# Side-chain swaps in a nanobody against a rhodanese-like protein

The target was the rhodanese-like domain-containing protein of Blastopirellula marina, possibly a single domain of it.

Target sequence: MQSINADQLKTRQNQGERLTLINTLSEASFESTRIPGSINIPLEKSDFEKRVEQTIGGKNQPVVLYCASADCHSSTKAAKRLEESGFTEVMDFEGGAKEWEEQGGHLAHAS

Starting nanobody, numbered sequentially along the chain: DVQLQASGGGSVQAGGSLRLSCVASQNVDSFILVGWYRQVPGSQRERVALILDDKAHYAGSVEGRFTISRDNAKNSIYLQMNNLKPEDSAVYYCRASSDGVYWGQGTQVTVSS

Structure prediction before any mutation:
Amino acid sequence: MQSINADQLKTRQNQGERLTLINTLSEASFESTRIPGSINIPLEKSDFEKRVEQTIGGKNQPVVLYCASADCHSSTKAAKRLEESGFTEVMDFEGGAKEWEEQGGHLAHAS
Amino acid sequence: DVQLQASGGGSVQAGGSLRLSCVASQNVDSFILVGWYRQVPGSQRERVALILDDKAHYAGSVEGRFTISRDNAKNSIYLQMNNLKPEDSAVYYCRASSDGVYWGQGTQVTVSS
């Protein structure tokens, strides 16, 4: 799997790529703080790999996983599981929501 | 074999509202994912809204304006579109997923300024 940082992610989005961003944390964490337009598929859900496949439209589609910060390992674990299941273009945004905001990105909040 | 029938498209002035409907040939709560996508000529089909595990997810461009819902008694999926903008003009497709991916035929939405 590949690592991707906030600058790389923004660059690819600015070039018109329609990357699916998946938040791997609990529903409660996602509702509290999330990157706008991202989709929540918690790593602990049964059939995680199938849910991701159906969401992105196939195992050959690009997917970016993220969680709260570089100290959160949920997205990295999820990326490894997807690769083991035959996903071919898995990117791990290890810096997560914290890095996104630090680099000027907007976060959506529940209140 | 799953059949999806989308309807409710039309022409509306900017600021207006439309409600899209999609009727499924089987129980809509049997799908892992249901949703709406849209496509303008020359572009890839883009995600508008999804229901996954009973939670709605929206593209950033429509959040706060569009609402996806489903009605299990009517085997239907809806997209309520409020405060429509010209950039929302597209062919809208409903989608359902389980062991396979199923698409409805498109319904045209045209928003005039």

All structures and changes in binding described here were computed, and none was checked by experiment.

## Asp53Tyr and Ser97Pro

The mutant combining Asp53Tyr in CDR2 with Ser97Pro in CDR3 scored below the starting nanobody, which remained the working design. Asp53 had rested against the target's Lys45 and Arg51, forming a salt bridge with the arginine, while Ser97 had hydrogen-bonded to the target's Gln54. Tyrosine lacks the negative charge, and proline lacks the hydroxyl and restricts the backbone. The mutant could not be placed reliably on the target, and either swap may have been responsible.

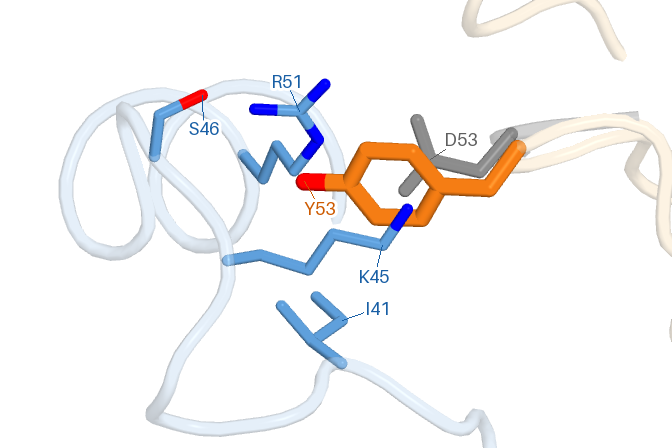
Asp53Tyr is laid onto the earlier pose near target Ile41, Lys45, Ser46 and Arg51, with the old side chain gray, the new one orange and the target's residues blue. Throughout, dashed lines are the polar contacts of just the one model drawn; the text follows the consensus of the predictions, so the two can differ.

## His57Phe

His57Phe, in CDR2, was predicted to be advantageous and entered the working design. The histidine had lain against the target's Phe30 and Ile39 and hydrogen-bonded to the backbone of Asn40. Phenylalanine gave up that bond but touched the same residues. A nonpolar ring probably suited this largely hydrophobic patch well enough to outweigh the loss.

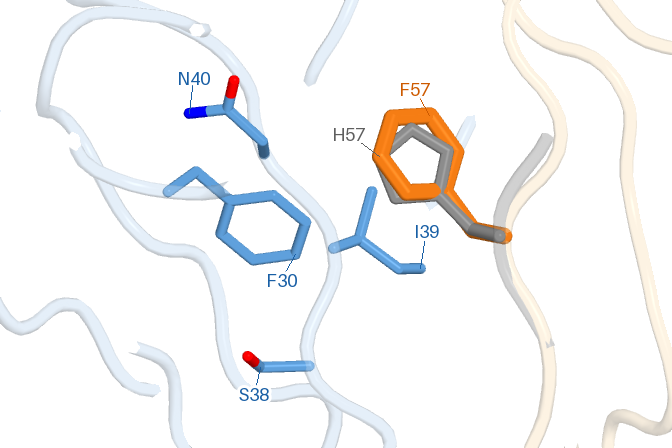
His57Phe is shown with target Phe30, Ser38, Ile39 and Asn40.

## Phe57Met

Exchanging the new ring for methionine, Phe57Met, was predicted to be severely damaging. The fit against the target's Phe30, Ile39 and Asn40 gave way to an uncertain binding mode. Methionine is hydrophobic but flexible, which suggests that the patch needed the flat, rigid shape that histidine and phenylalanine share.

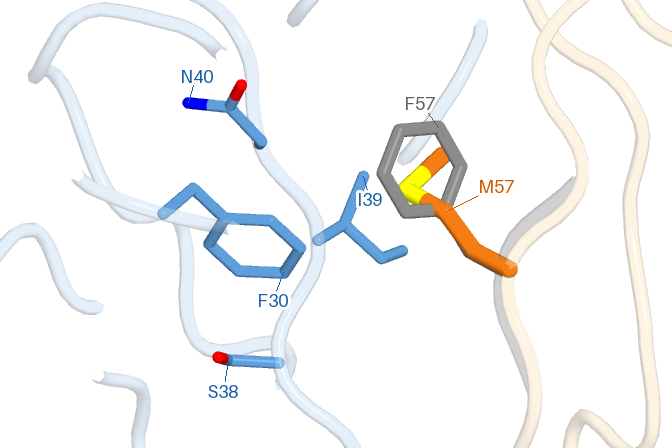
Phe57Met is overlaid on the earlier pose beside target Phe30, Ser38, Ile39 and Asn40.

## Lys55Ser

With Lys55Ser in CDR2, the mutant scored far below the working design. Lys55 had formed a salt bridge with Glu27, on a target helix that also carries Glu31. Serine is short and neutral, so it probably could neither reach nor complement this acidic spot, and no dependable complex emerged.

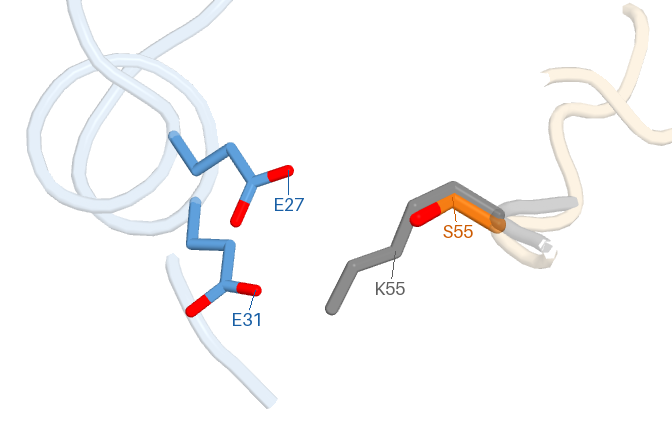
Lys55Ser is placed on the earlier pose next to target Glu27 and Glu31.

## Arg95Ser

The CDR3 swap Arg95Ser was predicted to be highly damaging. The arginine had hydrogen-bonded to the backbone of the target's Gln54, and the mutant's position on the target was unresolved. A backbone carbonyl accepts hydrogen bonds well from arginine's long side chain, whereas serine probably fell short of it.

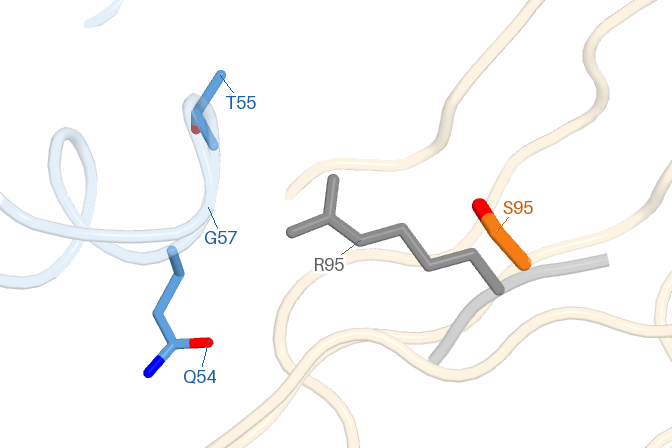
Arg95Ser appears with target Gln54, Thr55 and Gly57.

## Phe57Gly and Arg95Ser

Together, Phe57Gly and Arg95Ser scored far below the working design. The swaps removed both the ring lying against the target's Phe30, Ile39 and Asn40 and the side chain bonded to its Gln54 backbone, leaving no trustworthy model of the complex. Because Arg95Ser alone had already carried a heavy penalty, the cost of the glycine could not be judged.

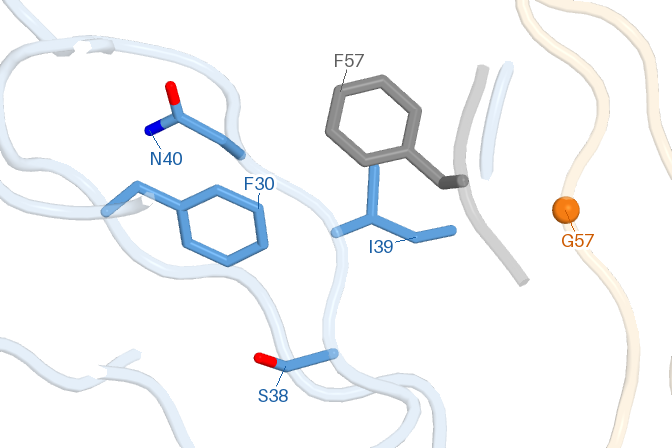
Phe57Gly is shown beside target Phe30, Ser38, Ile39 and Asn40.

## Arg95His and Ser97Asp

Pairing Arg95His with Ser97Asp was predicted to be very damaging. In the working design, Arg95 bonded to the target's Gln54 backbone, while Ser97 by now only grazed that residue. The mutant had no well-defined placement. Histidine's shorter reach or an added negative charge near a backbone carbonyl could explain the result, but the two effects were not separated.

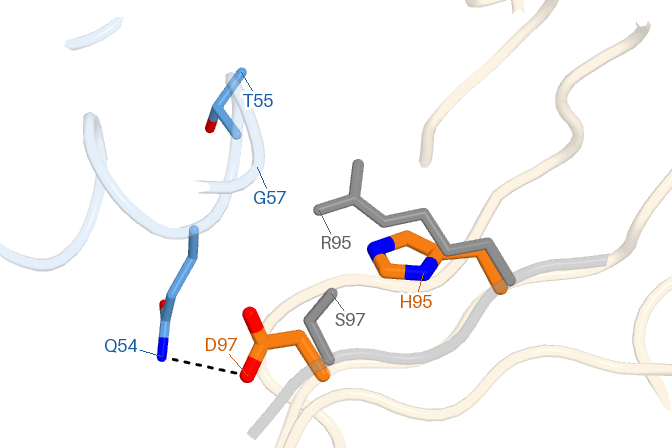
Arg95His and Ser97Asp are drawn with target Gln54, Thr55 and Gly57.

## Ser97Asn

Ser97Asn was predicted to be tolerated, scoring about level with the working design, and serine was kept. Where serine had only brushed the target's Gln54, asparagine hydrogen-bonded to its backbone. The new bond brought no evident gain, perhaps because an amide must give up bonds to water to form it.

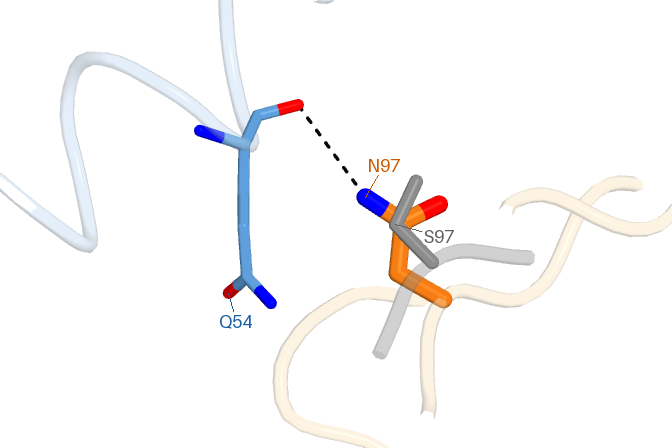
Ser97Asn is shown next to target Gln54.

## Ile32Asp

In CDR1, Ile32Asp scored far below the working design. Isoleucine had nestled against Lys50, Arg51 and Gln54 on a target helix, and with aspartate the binding mode became uncertain. An acid might seem a natural partner for lysine and arginine, but their long stems also offer nonpolar surface. That surface was probably what position 32 used.

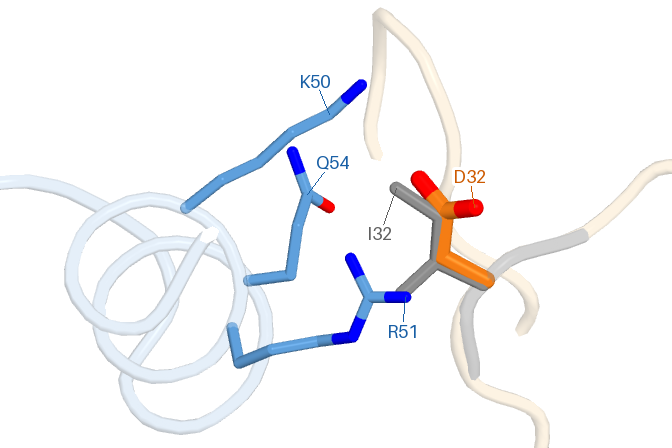
Ile32Asp is laid onto the earlier pose by target Lys50, Arg51 and Gln54.

## Leu50Phe

A large drop in predicted binding followed Leu50Phe in CDR2, making it a damaging swap. Leu50 had made only glancing contact with the target's Ile39, and the mutant found no convincing placement. So light a contact does not explain the loss, although the larger ring may have crowded the interface or neighboring nanobody residues.

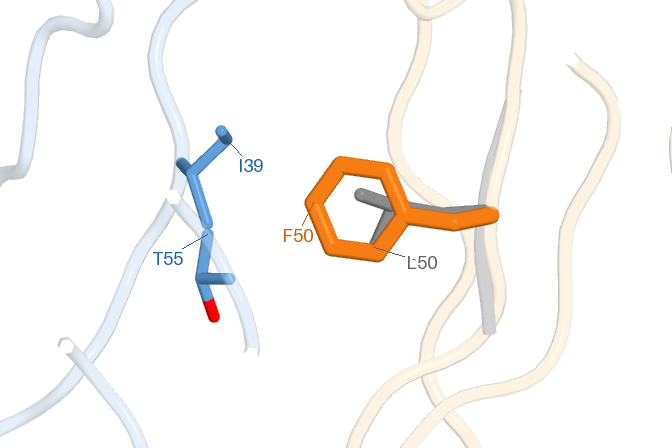
Leu50Phe is drawn with target Ile39 and Thr55.

## Leu52Asn and Phe57Trp

The CDR2 mutant carrying Leu52Asn and Phe57Trp scored far below the working design. Leu52 had leaned on Ile41 in a target strand, next to the patch of Phe30, Ile39 and Asn40 covered by the nanobody's Phe57. No reliable complex was obtained. Asparagine is a poor partner for a hydrocarbon side chain, and tryptophan may have been too large, but neither was tested alone.

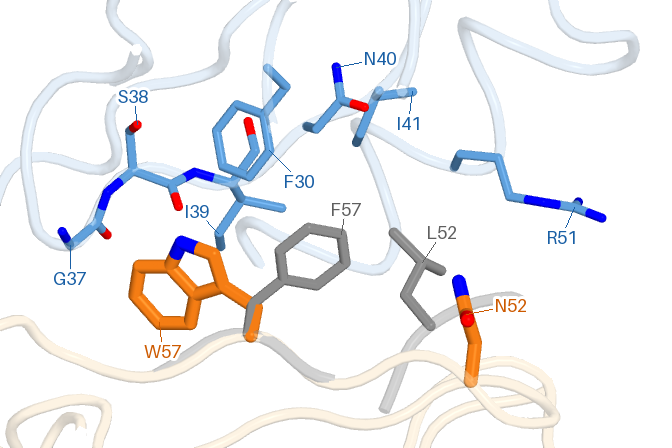
Leu52Asn and Phe57Trp are overlaid on the earlier pose, near target residues including Phe30, Ile39, Asn40 and Ile41.

## Ile32Val and Leu50Ala

Ile32Val with Leu50Ala scored about the same as the working design and was not carried forward. The nanobody, however, was modelled in a different pose. Position 32 left the target's Lys50, Arg51 and Gln54 for His73, and Ala50 had no consistent partner where leucine had grazed the target's Ile39. The tie therefore did not show that the original interface tolerated these smaller side chains.

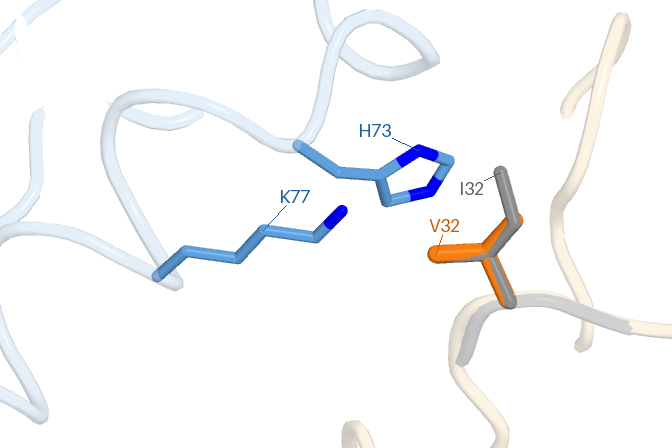
Ile32Val is shown near target His73 and Lys77, with the old binder laid onto the new pose.

## Leu50Gly

Leu50Gly was predicted to be damaging. It removed the side chain that had lightly touched the target's Ile39, and the mutant's placement was doubtful. With phenylalanine also unfavorable and alanine seen only in a different pose, leucine may have been the right size to support the surrounding binding surface.

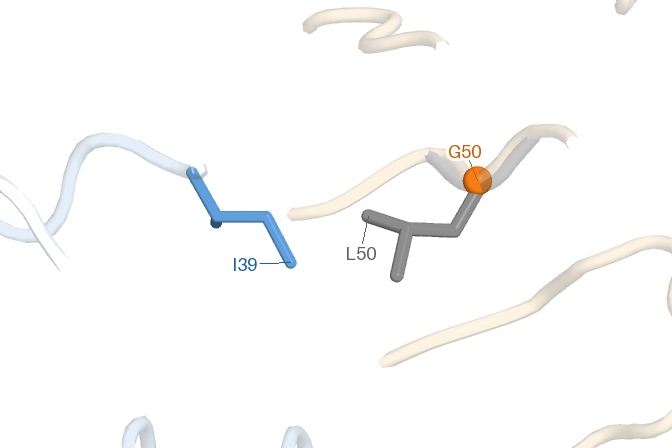
Leu50Gly is placed on the earlier pose beside target Ile39.

## Ile32Met and Ser98Asp

The mutant with Ile32Met in CDR1 and Ser98Asp in CDR3 scored above the working design, and both swaps were retained. Met32 lay against the target's Lys50, Arg51 and Gln54, as isoleucine had, and Asp98 kept the hydrogen bond from its own backbone to Gln54. The unchanged partners leave the gain unexplained. Methionine may have fitted the helix more closely, or aspartate may have complemented its positive charge, but neither swap could be credited alone.

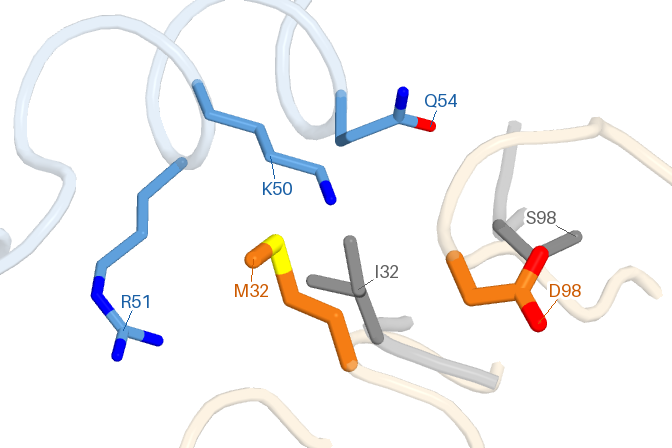
Ile32Met and Ser98Asp appear with target Lys50, Arg51 and Gln54.

## Arg95Tyr

Arg95Tyr scored below the working design. The hydrogen bond to the target's Gln54 backbone dwindled to a faint contact, and the nanobody's Asp53 also lost touch with the target's Lys45. As with serine and histidine, the replacement probably lacked arginine's combination of reach and hydrogen-bonding geometry.

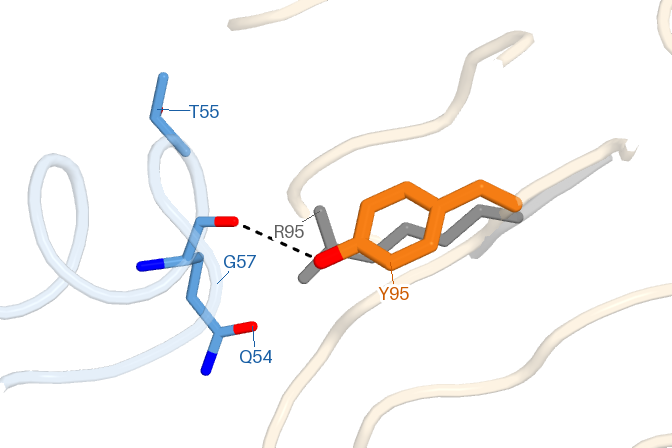
Arg95Tyr is shown with target Gln54, Thr55 and Gly57.

## Met32Tyr

The swap Met32Tyr was predicted to be strongly damaging. Tyrosine still touched the target's Lys50 and Gln54 but lost the contact with Arg51. A broad, rigid ring probably could not settle among these side chains as isoleucine and methionine had.

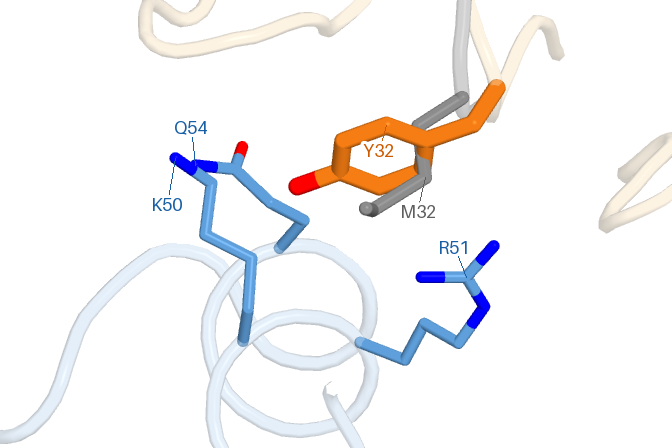
Met32Tyr is drawn beside target Lys50, Arg51 and Gln54.

## Val101Gln

Val101Gln, in CDR3, was predicted to be highly advantageous and joined the working design. Valine had only skimmed the target's Gln54, whereas glutamine hydrogen-bonded to the backbone of Gly57 in a target loop. Its extra length and terminal amide apparently turned a nearly idle position into an anchor.

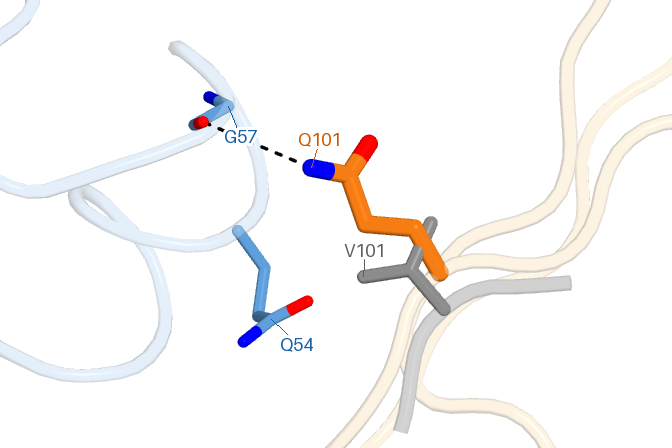
Val101Gln is shown with target Gln54 and Gly57.

## Leu52Ile and Ser97Gly

Combining Leu52Ile with Ser97Gly gave a mutant that scored far below the working design. Leu52 had rested on the target's Ile41, and Ser97 was by then hydrogen-bonded to the target's Gln54 again. The mutant could not be positioned with confidence. Isoleucine branches closer to the backbone than leucine, while glycine removes the hydroxyl and loosens the loop, so either could have mattered.

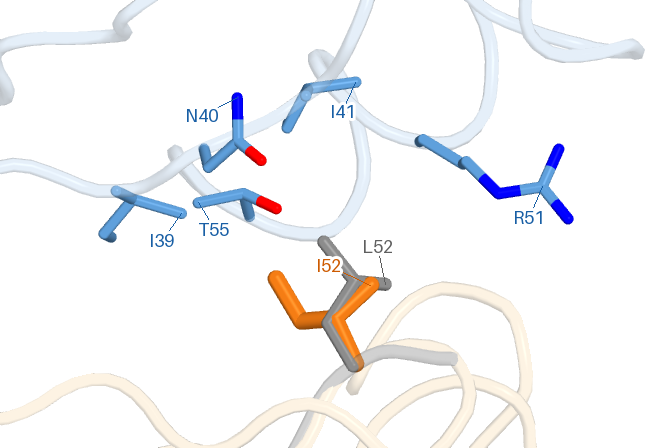
Leu52Ile is laid onto the earlier pose near target Ile39, Asn40, Ile41, Arg51 and Thr55.

## The resulting nanobody

The best design carried Ile32Met, His57Phe, Ser98Asp and Val101Gln. It scored far above the starting nanobody, and its interface was modelled with confidence.

Final sequence: DVQLQASGGGSVQAGGSLRLSCVASQNVDSFMLVGWYRQVPGSQRERVALILDDKAFYAGSVEGRFTISRDNAKNSIYLQMNNLKPEDSAVYYCRASDDGQYWGQGTQVTVSS

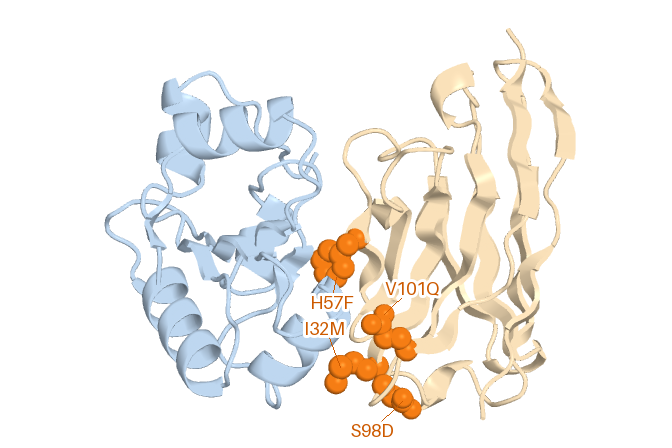
The final complex is shown with the target pale blue, the nanobody pale orange and the side chains that differ from the start as orange spheres.

## What the predictions favor for this target

On the target's hydrophobic patch of Phe30, Ile39 and Ile41, the predictions favored a nanobody with phenylalanine at 57 and leucine at 52, although position 52 was changed only in paired swaps. Leucine was also preferred at 50 despite its slight contact. Against the target helix bearing Lys50, Arg51 and Gln54, they favored an aliphatic side chain at 32, methionine or isoleucine.

Around the target's Gln54 and Gly57, long hydrogen-bonding side chains that reached the backbone were favored, namely arginine at 95 and glutamine at 101. Position 97 accepted serine or asparagine, and position 98 bonded through its own backbone, with aspartate in the best design.

Complementary charges completed the modelled interface. The nanobody's Lys55 paired with the target's Glu27 and Glu31, and its Asp53 with the target's Arg51. Its Asp99, Glu46 and Glu63 met the target's Lys50, Arg18 and Arg34, respectively, though these positions were never varied.

The predictions argued against losing the lysine at 55 or the arginine at 95, trading the ring at 57 for a flexible chain, placing an acid or a bulky ring at 32, and putting phenylalanine or glycine at 50.